# Side-chain requirements for a minibinder against a SpoIIAA-like protein

## The target and its site

The target was a SpoIIAA-like protein from the Chryseobacterium group, possibly a single domain of it.

Target sequence: MITKINDVPETLVAFKASEEVVADDFKNIVMPEVSKFTEKHDYLNYMLILDTDISNFSIGAWLNDMALGLQELKNWHRVAIVSDNDLIDSATKIFNTVTIGEFKVFKHKDIEEAKKWASQPKIRE

Starting minibinder, 66 residues: QSLEEKAKELAKEMAKEMAEKAKEMVKEEGGEEDEEKVEEITMILNNVYGPPLLQTAYIKVLKKNQ

Predicted starting complex, target first:
Amino acid sequence: MITKINDVPETLVAFKASEEVVADDFKNIVMPEVSKFTEKHDYLNYMLILDTDISNFSIGAWLNDMALGLQELKNWHRVAIVSDNDLIDSATKIFNTVTIGEFKVFKHKDIEEAKKWASQPKIRE
Amino acid sequence: QSLEEKAKELAKEMAKEMAEKAKEMVKEEGGEEDEEKVEEITMILNNVYGPPLLQTAYIKVLKKNQ
Repeated sequence: MITKINDVPETLVAFKASEEVVADDFKNIVMPEVSKFTEKHDYLNYMLILDTDISNFSIGAWLNDMALGLQELKNWHRVAIVSDNDLIDSATKIFNTVTIGEFKVFKHKDIEEAKKWASQPKIRE
Repeated sequence: QSLEEKAKELAKEMAKEMAEKAKEMVKEEGGEEDEEKVEEITMILNNVYGPPLLQTAYIKVLKKNQ
């Protein structure tokens, strides 16, 4: 399941993934809150806390089902992934070669640093 | 063809590129016994980074088509 984390600055939208995570969690919880955030800001600052194994995610068909997020066109500014899994760090390095935003991995012990780093507003040009 | 369809096609191409990079990264670190690592990295890319990948692809398609 995905739950919204409210103890963050208003310049950051944050969630925690726990136990089983399905496509509806993103469609019904993450995407509406991201849409609300991007109505207020010209950027997207995002944090996802991974408190479950990736084997508990069953959302790999997103590419076929994700129509809603495409209409909320904002550049990812900063994205923090909180995880103690070293393979998340490896995947993030690979993803950064194709993405437009800044994606960074933090360990659970550094979650307050993750919030601070990911909440920096984008300076408008 | 719609911008959404173009974006999905580009996202699939980008995912394939990332899967090849995952194989190369793991090969540099460990060899064949690390096929489980490649699979887990690929699962992370598809499950954690799927939505941002699709959105990134859509932005790239828009920039090409205005």

The site was largely hydrophobic. A target helix carrying L87, A91, I94, F95 and V98 lay beside a pocket lined by Y46, W76, I81 and F103, and the target segment from I54 to L73 formed another flank. The binder laid helix 2 along this surface, with helix 1 covering its edge.

All structures and effects described here were computed, and none was confirmed by experiment. Each mutant was made from the incumbent, the best design at that point, and compared with it. Replacements came in pairs, so their separate contributions could only be inferred. Below, residues belong to the binder unless assigned to the target.

## The rim and the central pocket

With K8→R and L62→P, the binder was predicted to bind less avidly than the starting design. In helix 1, R8 kept the hydrogen bond to the backbone of target N64 and also rested against that residue. Position 62 had no steady target contact before or after, but proline may have distorted the end of helix 2. The pose shifted, and N47 and Q55 lost their bonds to the target backbone at G60 and K74, respectively.

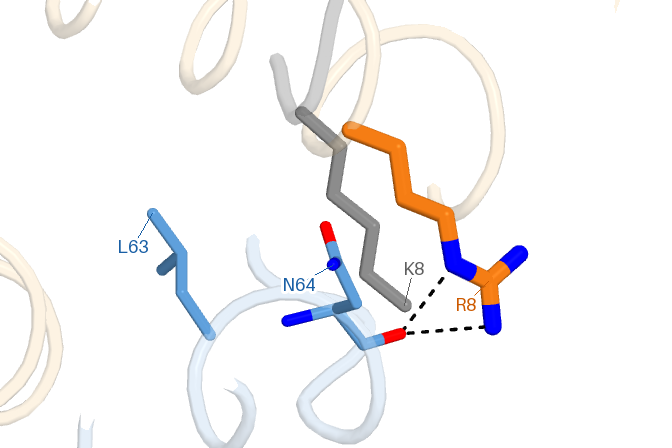
K8→R beside target L63 and N64, with the old side chain gray, the new one orange and target residues blue. Each close-up shows one of several predicted models, with close polar atoms joined by dashes; only those that persist from model to model count as bonds in the text.

The computed effect of M43→Y and P52→F, both in helix 2, was to boost binding. Y43 retained methionine's contacts with target I54 and S55 and added a hydrogen bond to the backbone of target F57. F52 met target W76, F95 and F103, as proline had, and extended to target Y46. Either the new bond or a better-filled aromatic pocket could have outweighed the loss of Q55's bonds to target K74 and W76. This mutant became the incumbent.

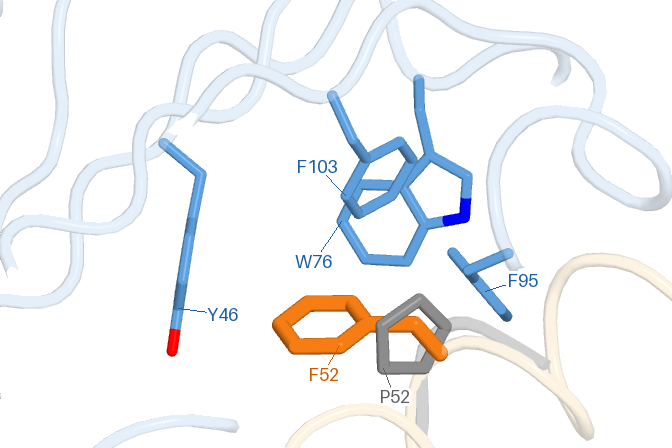
P52→F among target Y46, W76, F95 and F103.

With N47→M and T56→L, modelled binding came out weaker than for the incumbent. M47 still lay against target F57 and I59 but lacked asparagine's bonds to the target backbone at I59 and G60. L56 offered nonpolar contact with target W76, V98 and I100 where threonine had bonded to target W76 and T99. Extra hydrocarbon on helix 2 apparently did not compensate for these polar interactions.

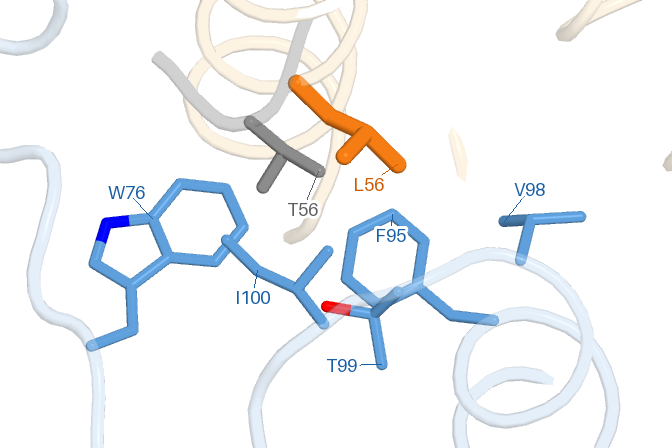
T56→L near target W76, V98, T99 and I100.

The mutant carrying K6→Q and Y49→F had a higher predicted affinity and became the incumbent. Neither residue at position 6, in helix 1, steadily touched the target. F49, midway along helix 2, gave up the hydrogen bond to target T92 but kept the ring's contacts with target I81, A91, T92, F95 and F103. The hydroxyl seemed dispensable, perhaps because burying it among mostly nonpolar groups cost more than its bond returned.

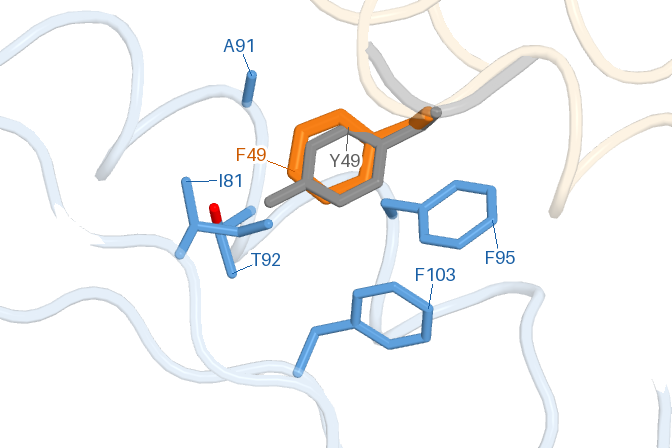
Y49→F among target I81, A91, T92, F95 and F103.

## The target's helical ridge and loops

With M18→W and K21→H in helix 1, the binder was expected to bind far less avidly. W18 stayed against target I94 and F95 but lost target V98, while H21 kept target I94 but lacked lysine's hydrogen bond to target T97. Rigid rings may have followed this ridge less well than flexible chains did.

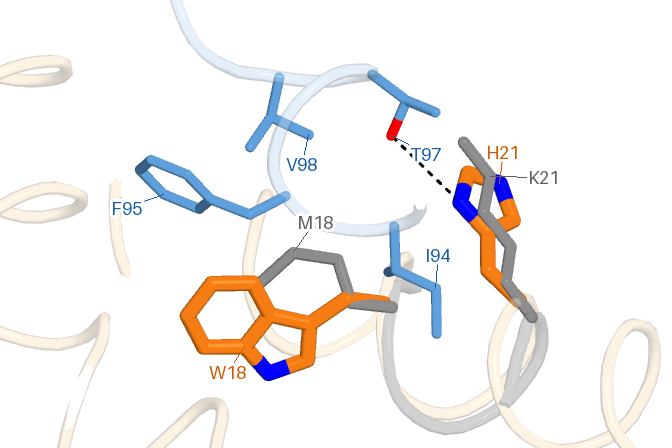
M18→W and K21→H beside target I94, F95, T97 and V98.

What Y43→L and Q55→K did was reduce predicted binding. L43 held only target I54, giving up target S55 and the bond to the backbone of target F57. K55 reproduced glutamine's bonds to the target backbone at L70 and L73 and stayed against target L73 and W76, but no longer nestled against target L70. Either loosening of helix 2 might have been responsible.

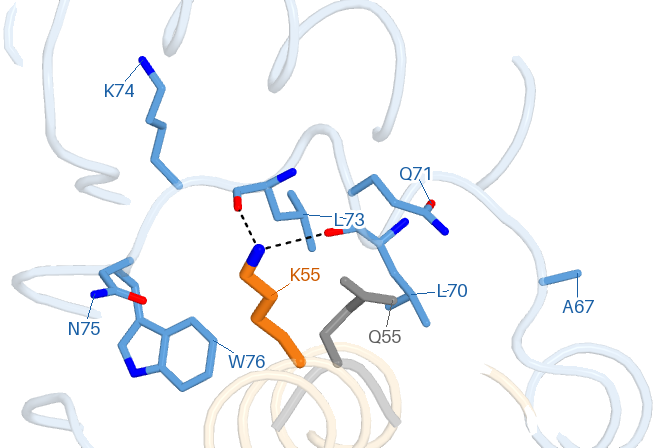
Q55→K near target L70, L73, K74 and W76.

With Y43→L and L53→I, computed binding came out weaker than for the incumbent. I53 preserved the contact with target F95 and added target W62, whereas L43 again lost target S55 and the backbone bond. The recurrence with a different partner replacement suggested that tyrosine's reach and hydrogen bonding mattered.

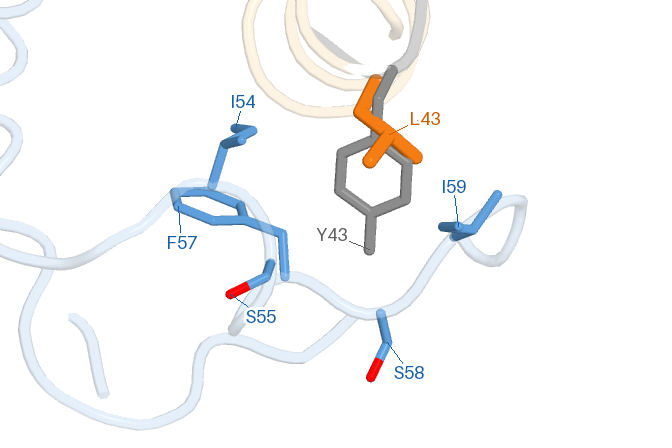
Y43→L beside target I54, S55 and F57.

The mutant combining Y43→L and N47→F had a far lower predicted affinity. L43 was again confined to target I54. F47 spread over target I54, F57, I59 and W62, but its ring could not replace asparagine's bonds to the target backbone. Since the drop exceeded those of the other L43 mutants, losing the amide probably added a penalty.

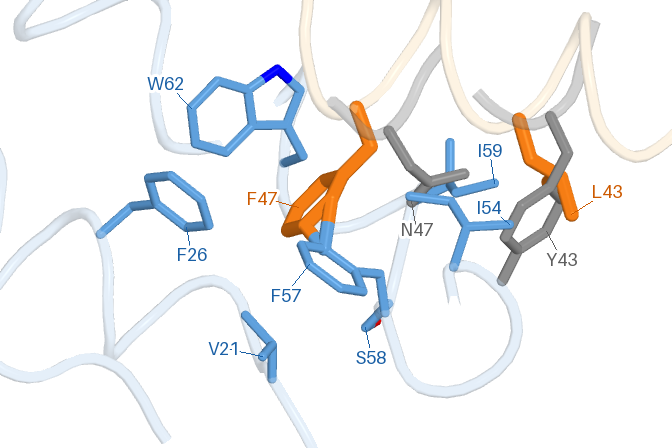
N47→F and Y43→L among target I54, F57, I59 and W62.

## The middle of helix 2 and its neighbours

With L45→I and F49→V, the binder was predicted to bind much less avidly. L45 had covered target A91, I94 and F95, whereas I45 only grazed target A91. V49 retained target F95 and F103 but fell short of target I81, A91 and T92. Both new side chains branch close to the backbone, and they probably left the hydrophobic centre underfilled.

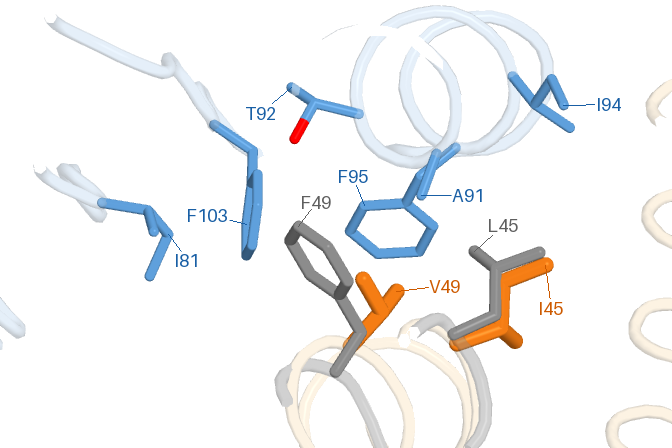
F49→V and L45→I among target I81, A91, I94, F95 and F103.

The modelled effect of A22→L and L53→V was to reduce binding sharply. In helix 1, L22 pressed against target I94, which alanine had only brushed, while neighbouring K21 lost both that contact and its bond to target T97. V53 still met target F95. Crowding by leucine or valine's poorer helix propensity could have contributed, though the contacts did not settle which.

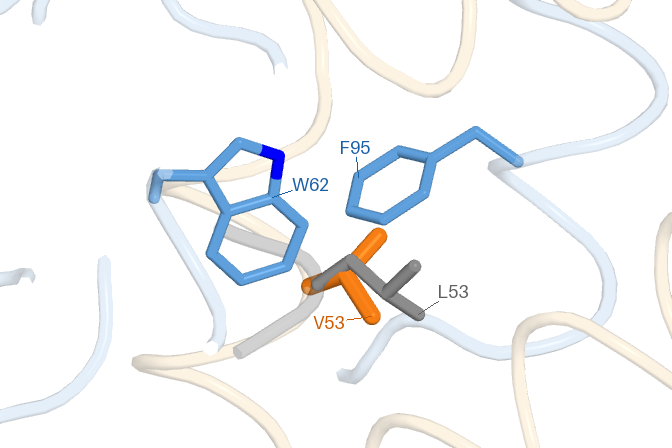
L53→V beside target W62 and F95.

With N47→F and Q55→H, predicted binding came out far weaker than for the incumbent. F47 lay against target I59 and G60 without bonding to them. H55 exchanged glutamine's bonds to the target backbone at L70 and L73 for a bond at target K74. As before, the exposed target backbone near position 47 seemed to need a polar partner.

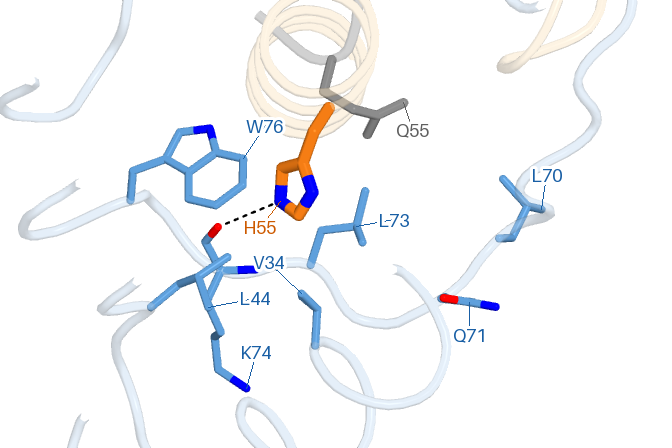
Q55→H near target L70, L73, K74 and W76.

For the mutant with F49→D and I59→T, computed affinity was far lower. D49 bonded to target T92 and touched target F95 but left target I81, A91 and F103 behind. T59 settled against target I100, which isoleucine had only skimmed. Burying a carboxylate in place of the ring was the likelier cause, since one polar partner rarely repays stripping water from a charge.

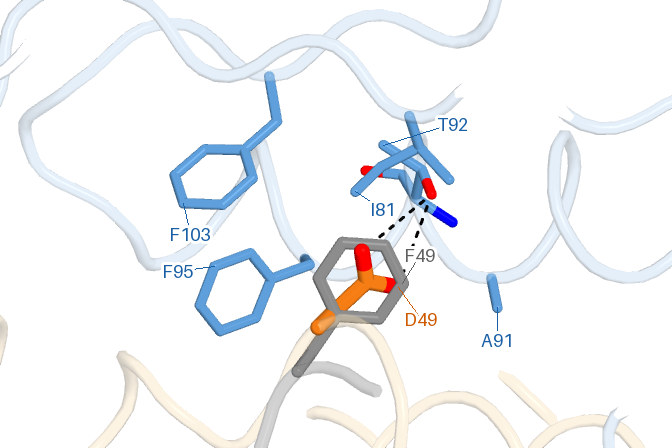
F49→D among target I81, A91, T92, F95 and F103.

With M14→W and F49→M, the binder was expected to bind much less avidly. In helix 1, W14 kept the contact with target V98, although K21 lost its bond to target T97. M49 preserved the ring's contacts except that with target I81. A flexible chain may have filled the pocket less completely, but these modest changes did not fully explain so large a drop.

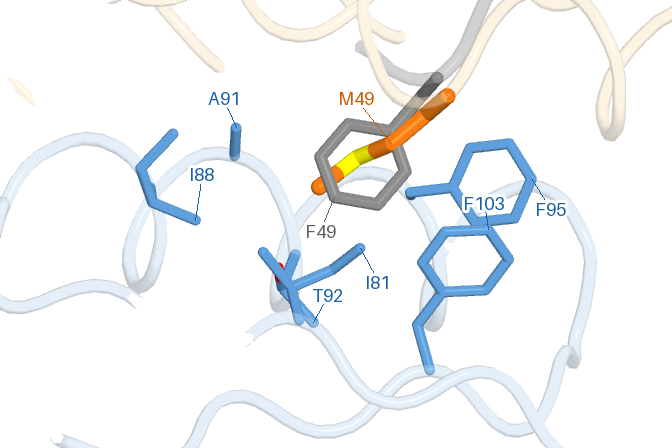
F49→M among target I81, A91, T92, F95 and F103.

## The start of helix 2 and the flanking surfaces

What K37→G and I44→V did was reduce modelled binding. G37 lost lysine's glancing contact with target L87. The shorter V44 kept target I54, I88 and A91 but also withdrew from target L87, as did I41. Uncovering that leucine, or loosening helix 2 with glycine, plausibly accounted for the result.

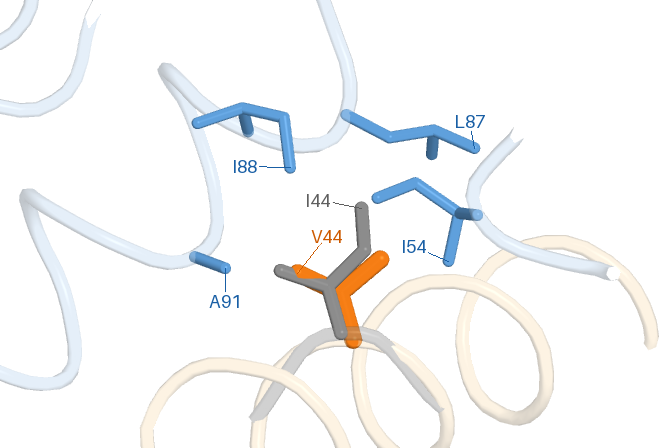
I44→V among target I54, L87, I88 and A91.

With M14→W and K37→Y, computed binding came out far weaker than for the incumbent. Y37 engaged target L87 more fully than lysine had and bonded to target S90. However, W14 lost target V98 without finding another steady partner, and K21 and L45 lost target I94 and F95, respectively. Both W14 mutants had now fared badly, casting suspicion on the bulky indole without isolating it.

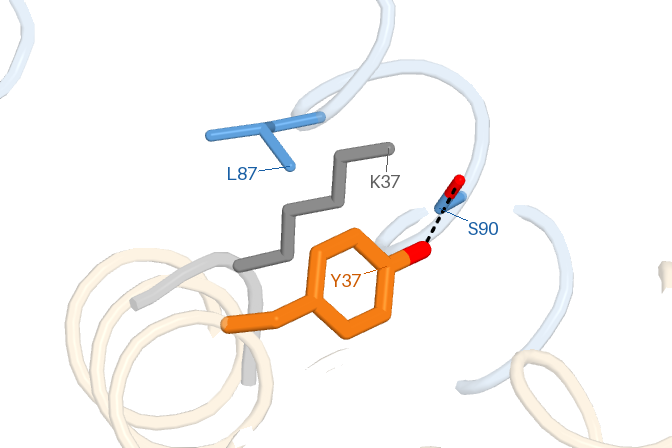
K37→Y beside target L87 and S90.

The mutant bearing E40→Y and L45→A had a much lower predicted affinity. Y40 kept target L87 and reached target I54 but forfeited glutamate's hydrogen bond to target N85. A45, like I45 earlier, scarcely reached target A91 and missed target I94 and F95, consistent with a need for leucine's reach there.

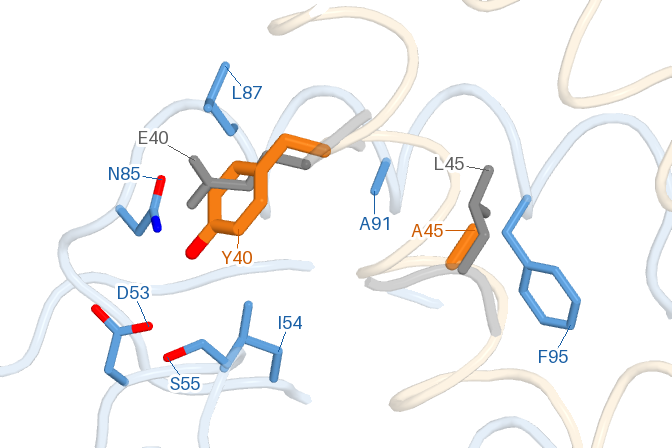
E40→Y and L45→A near target I54, N85, L87, A91 and F95.

With E4→V and Y43→G, the binder was predicted to bind less avidly. Position 4, in helix 1, remained marginal, brushing target A67 but no longer target L68. G43 kept only a trace of contact with target I54 and lost tyrosine's interactions with target S55 and F57, which again pointed to the value of that side chain.

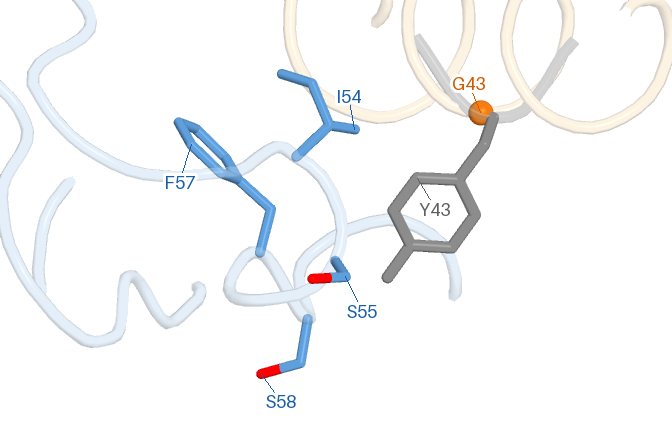
Y43→G beside target I54, S55, F57 and S58.

The computed effect of M18→E and K60→F was to boost binding, and this mutant became the incumbent. In helix 1, E18 retained target I94 and V98 but lost target F95. F60, late in helix 2, only grazed target V98, as lysine had, while P51 gained target L63. Glutamate might have laid its methylenes on the ridge with its charge in solvent, but the contacts offered no clear explanation for the gain.

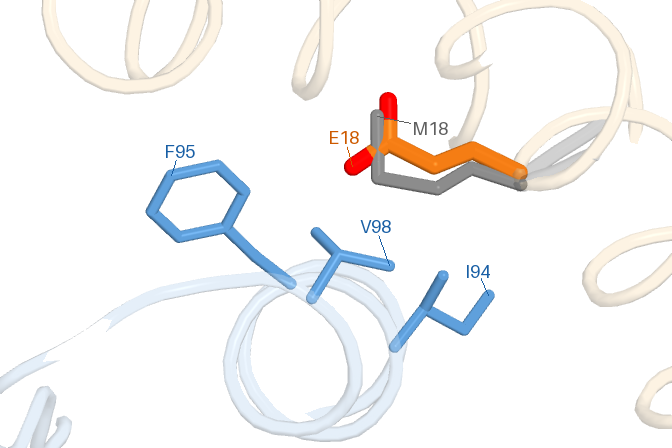
M18→E beside target I94, F95 and V98.

With I41→L and P51→D in helix 2, modelled binding came out far weaker than for the incumbent. L41 kept target S90 and A91 while trading target L87 for target I94. Proline had sat against target F26, L63 and L70, whereas D51 merely brushed target W62, and K8 also let go of target N64. A charge was probably ill suited to proline's nonpolar surroundings.

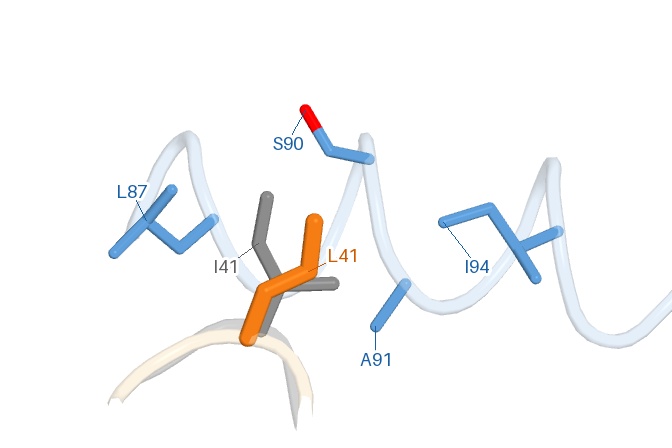
I41→L among target L87, S90, A91 and I94.

## The interface as a whole

The best design carried K6→Q, M18→E, M43→Y, Y49→F, P52→F and K60→F. It was predicted to bind far better than the starting design, through a confidently modelled interface.

Final sequence: QSLEEQAKELAKEMAKEEAEKAKEMVKEEGGEEDEEKVEEITYILNNVFGPFLLQTAYIFVLKKNQ

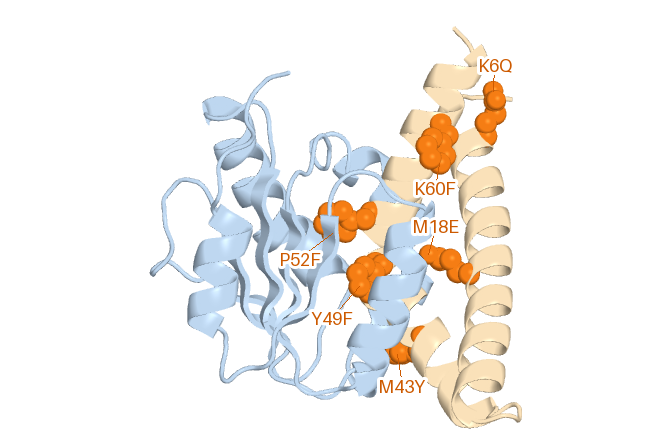
The final complex, with the target pale blue, the binder pale orange and side chains that differ from the start as orange spheres.

The predictions favored a hydrophobic face on helix 2, centred on aromatic rings at positions 49 and 52 against target F95 and F103. Aliphatic I41, I44 and L45 covered the target helix from L87 to F95, and nonpolar P51 met the other flank. Around this core, they favored side chains able to bond to the target backbone: tyrosine at 43, asparagine at 47 and, less certainly, glutamine at 55. K21 and E40 added bonds to target T97 and N85.

Although no replacement was tested alone, the predictions argued against acidic residues at 49 or 51, loss of the ring at 43 or 49, shorter reach at 44 or 45, and nonpolar residues at 47. They also disfavored added bulk at 14, 18 or 22 in helix 1, and glycine or a new proline in helix 2. The favored designs filled the nonpolar centre while keeping polar partners for the exposed target backbone around it.